Designing a nanobody against a bacterial PhnB-like protein

This site on a bacterial PhnB-like domain-containing protein poses a mixed chemical problem. A strand offers backbone hydrogen-bonding groups among nonpolar side chains, while nearby helices carry charges of both signs. A binder must cover the greasy parts and still find partners for the polar groups it strips of water.

The target sequence: MRITPTLNFGGKCREAIQMYEKAFGGKITCLITYREANDPAYMQGLTEEQKDYIYHAELVLDNQRIIMSDHVDIPFSVCYSNFLTIMYDTKEEVQRAYEIMKEGSTTIYKMEETPYSSCRVVFIDKFGIRWGIMTEQTER

The starting nanobody: DVQLQESGGGLVQAGGSLRLSCAASGSIDDFASLGWWRQAPGKEREFVARINGNGSTKLADSVKGRFTISIDSAENTLALQMNRLKPEDTAVYYCFANLYKSYWGQGTQVTVSS

Folding the sequences together gives this model.
């Protein structure tokens, strides 16, 4: 059994893929558009642009999977109650990833030391996804 | 931008075989998915086959058991082996690749005569 994060981008999934690969690395190992899926639940009412939206994609980061998609039938909203945390061994890795992710972001907690991490930042990215990036507690 | 170029189309009798190839200007292994669509005259484009970056494949029901999709990393090409061709397979075949954008080739004509 695995817990797999699933993120909705409301039409911006391809741009998010590009940012997340640049910031965190990894590889997209599966990508299916609405055009290919041809799902009866959506067949009528999709624009030509929406047919090129992401029905299902999988980003693999360090042997872990994140599902990414563009839901066309559910209003997008920012969720403050849940977020994903990326953990690195070093402050330099945290800083490097955040340098890419910070464009268009809204800061929740500034980059600083905490009782459990030598370097931690929490923000909502330009796509409305909440992230934390921090060092493992084992860093000295 | 990525450029995709198909080759291998032509005229073949029903029951025959063709092998389509698609060359990419960038590394073909970098795409999240690659595949083939086709369009017959007066019809919408229809899905034929996809191969994912993890090696898994999907074929349309109408071509299962007859077509095989594969990647040749050494040649940097995507291939579609088409066996037991039927007149209904007559179409322009388009190579596609997906990652940050959708990329499409110019198409290659496949004509299957009865």
């Amino acid at each position: 059994m695995r817990i797999t994060p699933t993120l909705n981008f409301g039409g911006k999934c391809r741009e998010a893929i590009q940012m997340y690969e640049k910031a965190f690395g990894g590889k997209i190992t599966c990508l299916i558009t609405y055009r290919e899926a041809n799902d009866p639940a959506y067949m009528q009412g999709l624009t030509e642009e929406q047919k090129d939206y992401i029905y299902h994609a999988e980003l693999v980061l360090d042997n872990q999977r994140i599902i990414m998609s563009d839901h066309v039938d559910i209003p997008f909203s920012v969720c403050y109650s849940n977020f994903l945390t990326i953990m690195y061994d070093t402050k330099e890795e945290v800083q490097r990833a955040y340098e890419i992710m910070k464009e268009g972001s809204t800061t929740i907690y500034k980059m600083e030391e905490t009782p459990y991490s030598s370097c931690r930042v929490v923000f909502i990215d330009k796509f409305g996804i909440r992230w934390g990036i921090m060092t493992e507690q084992t860093e000295r | 931008d990525v450029q995709l170029q198909e080759s291998g189309g032509g005229l073949v009798q029903a029951g025959g075989s063709l092998r389509l190839s698609c060359a990419a200007s960038g590394s073909i292994d970098d795409f999240a998915s690659l595949g083939w669509w086709r369009q017959a005259p007066g019809k919408e484009r229809e899905f034929v086959a996809r191969i994912n970056g993890n090696g898994s494949t999907k074929l349309a029901d109408s071509v299962k058991g007859r077509f095989t999709i594969s990647i040749d990393s050494a040649e940097n090409t995507l291939a579609l082996q088409m066996n037991r061709l039927k007149p209904e397979d007559t179409a322009v075949y388009y190579c596609f690749a997906n990652l940050y954008k959708s990329y499409w080739g110019q198409g290659t004509q496949v004509t299957v005569s009865s």

All structures here are computed, and every verdict on binding comes from a prediction about the interface, not a measurement. Numbering is sequential along each chain rather than by an antibody scheme, and residues are the nanobody's unless marked as the target's.

The first variant, G53R with L99I and Y100F, greatly underperforms the start in silico. In CDR3, Y100 lies against target I17, Q18 and E21 and hydrogen-bonds to that glutamate, which a phenylalanine side chain cannot do. L99 touches target I28, while G53 in CDR2 only grazes the strand. The variant cannot be placed reliably, so the cause stays open.

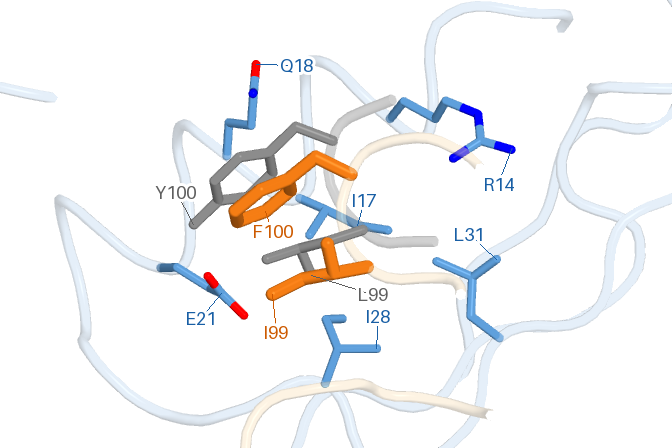
Y100F and L99I near target R14, E21 and I28, with old side chains gray, new ones orange and target residues blue. Here and below, any dashes link polar atoms that lie close in one sampled model; the text goes by what most predictions agree on, which may be fewer bonds.

S33D, R50K and L99M also underperform the start by a wide margin, with no dependable model. S33 in CDR1 hydrogen-bonds to the backbone of target L31, and R50 in CDR2 forms a salt bridge with target E36. Aspartate may be costly to bury against the strand, and lysine lacks arginine's broad bonding head.

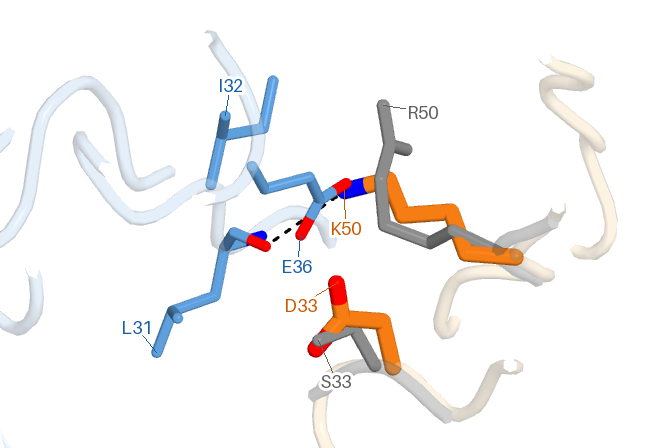
R50K and S33D beside target L31, I32 and E36.

With A32P, K58R and L99W, the nanobody outperforms the start in silico and becomes the running best. P32 keeps alanine's contacts with target I28 and L31. Where K58 only brushed target E36, R58 makes a salt bridge and bonds to its backbone. W99 trades target I28 for packing and a hydrogen bond with target E21. Either glutamate interaction could account for the gain.

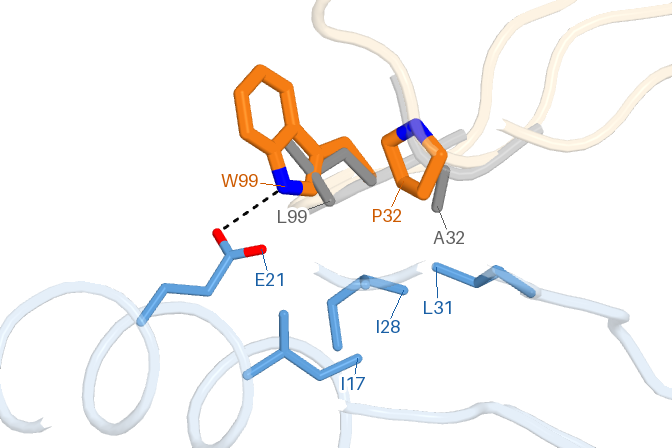
L99W and A32P among target I17, E21, I28 and L31.

Adding R50K and N52Y gives a variant that underperforms the running best badly. K50 still pairs with target E36, and Y52 extends from target C30 to target I32. However, framework W37 and F47 lose their hold on the glutamate, and S33 loses its strand hydrogen bond. Keeping the charge pair is apparently not enough.

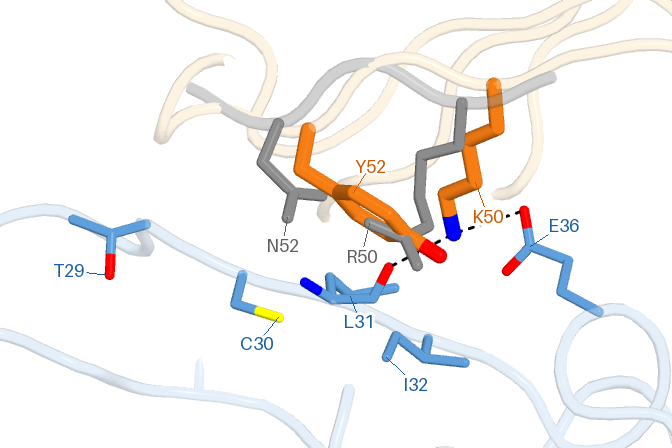
R50K and N52Y facing target C30, I32 and E36.

P32A with S102R underperforms heavily in silico, yielding no trustworthy complex. Alanine merely restores the starting residue, so suspicion falls on position 102 in CDR3. Serine there hydrogen-bonds to target R14 and D52, and an arginine might crowd or repel the target's own.

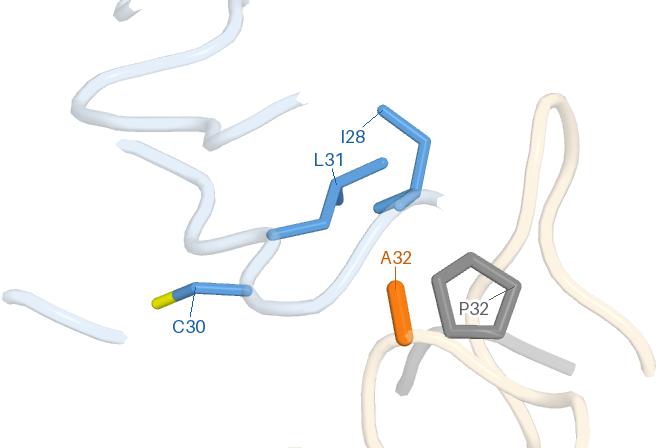
P32A next to target I28, C30 and L31.

The pair R58H and S102Y underperforms too, though less severely. Y102 exchanges serine's partners for target T33 and E36, while the shorter, mostly neutral H58 loses both of arginine's bonds to target E36. That loss plausibly outweighs what tyrosine adds.

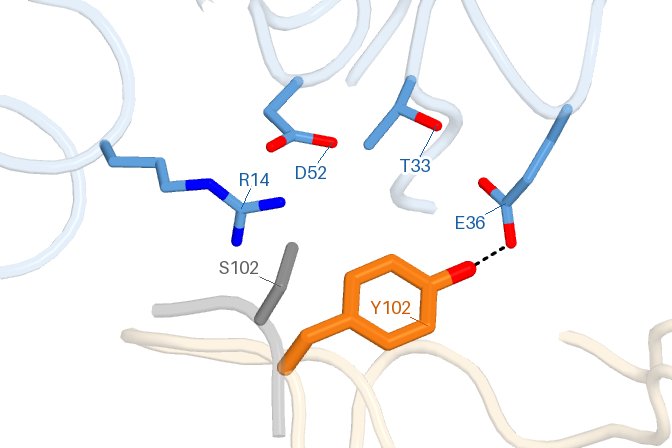
S102Y with target R14, T33, E36 and D52.

D29Q, N54D and F96V together outperform the running best in silico and are carried forward. Neither Q29 nor V96 holds a steady contact, and D54 only skims target T29, where asparagine packed. Framework R45 also comes close to the like-charged target R35. The contacts do not explain this improvement.

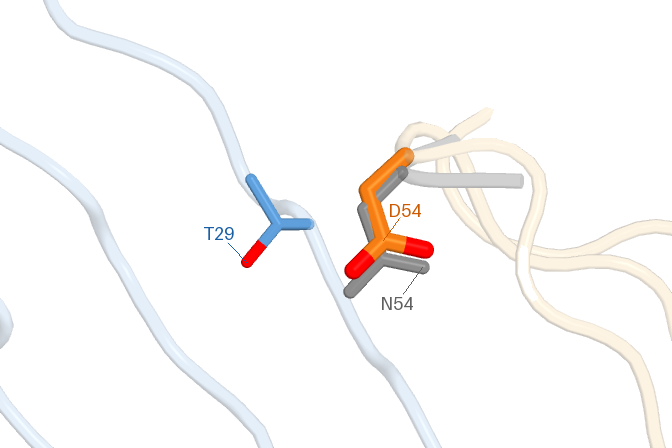
N54D beside target T29.

The variant carrying R50N, R58K and N98K underperforms drastically and has no reliable placement. It alters both arginines paired with target E36. It also puts a positive charge where N98 hydrogen-bonds to target R14, so electrostatics may suffer in both places.

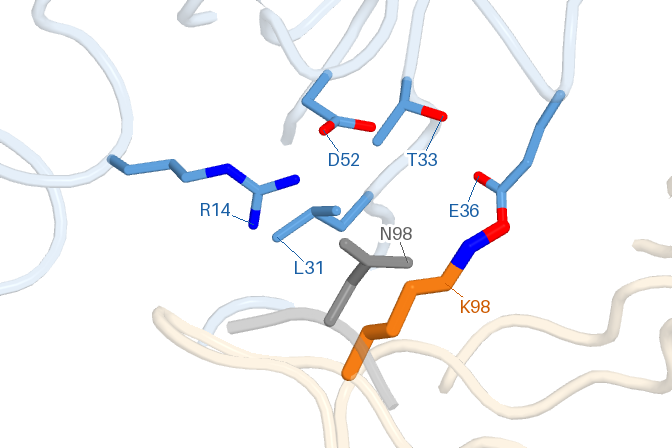
N98K amid target R14, L31, E36 and D52.

In silico, N52A, N98L and S102A fall far below the running best. N52 had rested on target C30, while N98 and S102 bonded to target R14 and D52 respectively. No credible complex emerges, but the new side chains cannot hydrogen-bond and might leave those charges unsatisfied.

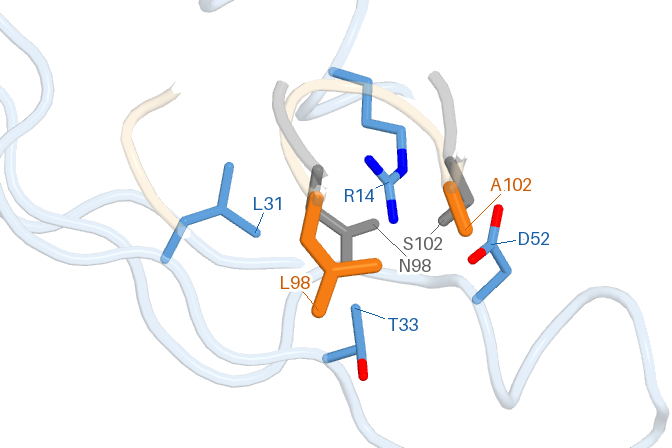
N98L and S102A, laid onto the earlier design's pose, near target R14, L31 and D52.

Y100V combined with S102H underperforms sharply, again without a dependable structure. Valine has neither the reach of tyrosine along the target helix nor its hydroxyl for target E21, and histidine may disturb the bond from position 102 to target D52.

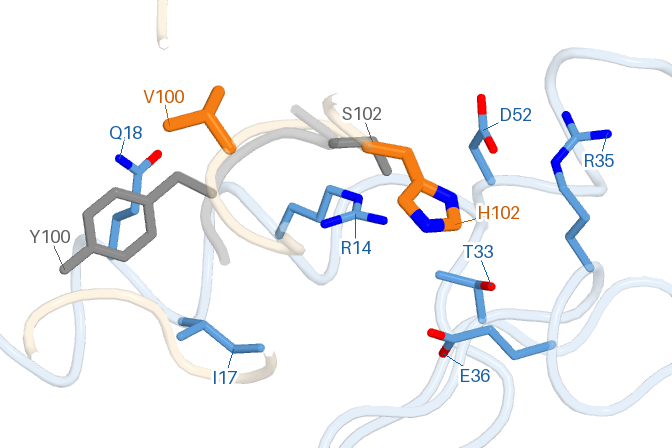
Y100V and S102H with target R14, I17, Q18 and D52.

A large predicted drop follows N52A, G53I and N98D. D98 turns a hydrogen bond with target R14 into a salt bridge, and I53 packs against target T29. But A52 leaves target C30, S33 loses its strand bond, and the K101 backbone releases target R14. An attractive new charge pair seemingly cannot make up for these losses.

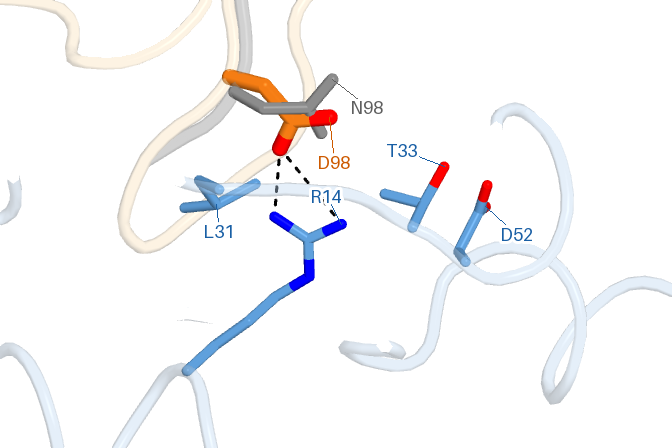
N98D near target R14, L31, T33 and D52.

R50Y, Y100T and S102P underperform by a long way, and the binding mode is unresolved. They remove side chains that engaged target E36, E21 and D52 respectively, and proline may also distort CDR3. No single substitution can be blamed.

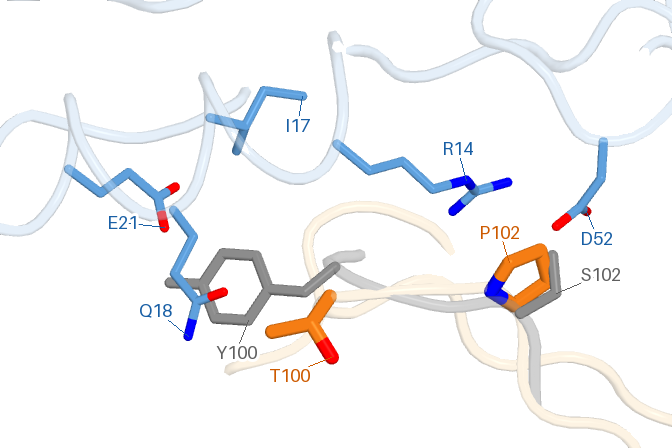
Y100T and S102P, superimposed on the earlier design's pose, beside target Q18, E21 and D52.

G53R with S102V outperforms the running best in silico and takes its place. Glycine offered a backbone bond to target K27. R53 lies along target K27 and T29 and bonds to the backbone of target I28, while its main chain and that of D54 pair with the backbone of target T29. V102 packs against target D52 instead of hydrogen-bonding to it. Fuller engagement of the strand is the likelier benefit, though neither substitution is isolated. G53R also appeared in the first variant, so a poor combination need not condemn each member.

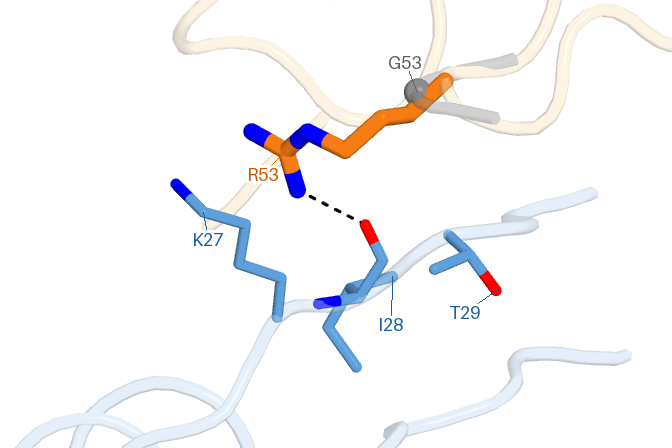
G53R along target K27, I28 and T29.

Against this running best, P32Q, R50S and Y100S strongly underperform. Q32 gains a bond to the backbone of target R14, but S50 loses the salt bridge to target E36 and S100 hardly reaches the helix. S33 also leaves target L31. The new serines look too short to replace arginine and tyrosine.

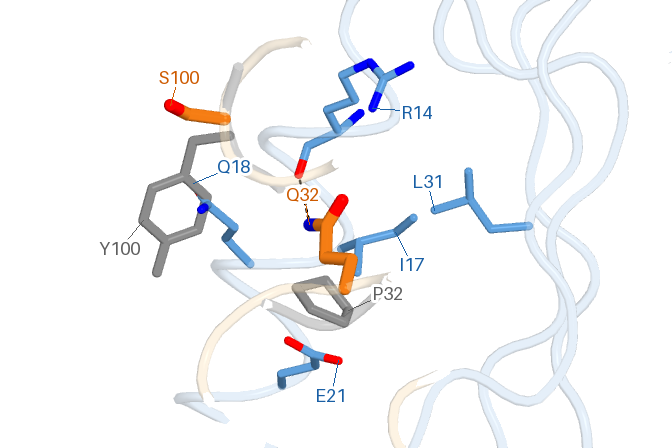
P32Q and Y100S near target R14, I17 and E21, with the old binder laid onto the new pose.

The combination N52S, R53N and Y100I underperforms steeply in silico. S52 only grazes target C30. N53 keeps much of arginine's contact, yet the main-chain pairing with target T29 disappears. I100 touches just target Q18, and both it and W99 lack the former bonds to target E21, suggesting a looser fit on strand and helix alike.

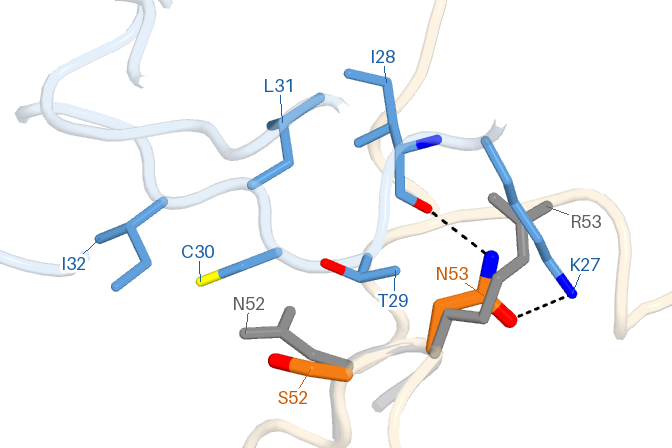
R53N and N52S against target K27, I28, T29 and C30.

S33I, R50Y and K101D likewise underperform by a large margin, with no convincing complex. The hydroxyl beside target L31 and a charge paired with target E36 both go. K101 bonds to target R14 through its backbone, so the effect of reversing its charge is harder to judge.

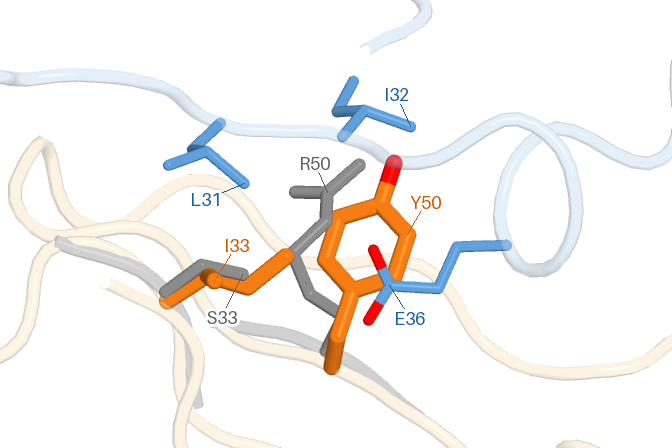
R50Y and S33I near target L31, I32 and E36.

The best design overall carries D29Q, A32P, G53R, N54D, K58R, F96V, L99W and S102V. It far outperforms the start in silico, and its interface is confidently predicted.

Its sequence: DVQLQESGGGLVQAGGSLRLSCAASGSIQDFPSLGWWRQAPGKEREFVARINRDGSTRLADSVKGRFTISIDSAENTLALQMNRLKPEDTAVYYCVANWYKVYWGQGTQVTVSS

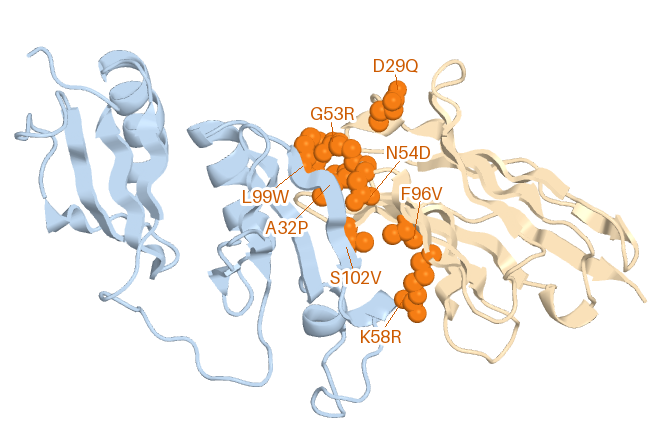
The whole final complex, with the target pale blue, the nanobody pale orange and side chains that differ from the start as orange spheres.

The predictions favor arginines at 50 and 58 around target E36, backed by the aromatic framework residues W37 and F47. On the helix bearing target E21, they favor large aromatics able to donate hydrogen bonds, W99 and Y100, with N98 and the CDR3 backbone holding target R14. Along the strand, they favor a small hydroxyl at 33, asparagine at 52, and arginine at 53 with main-chain pairing to target T29. Position 102 accepts serine or valine beside target D52.

They argue against replacing R50 or Y100, even conservatively, against a charge at 98 or a bulky residue at 102, and against losing the S33 strand bond. Because substitutions always came in groups, each of these preferences remains an inference.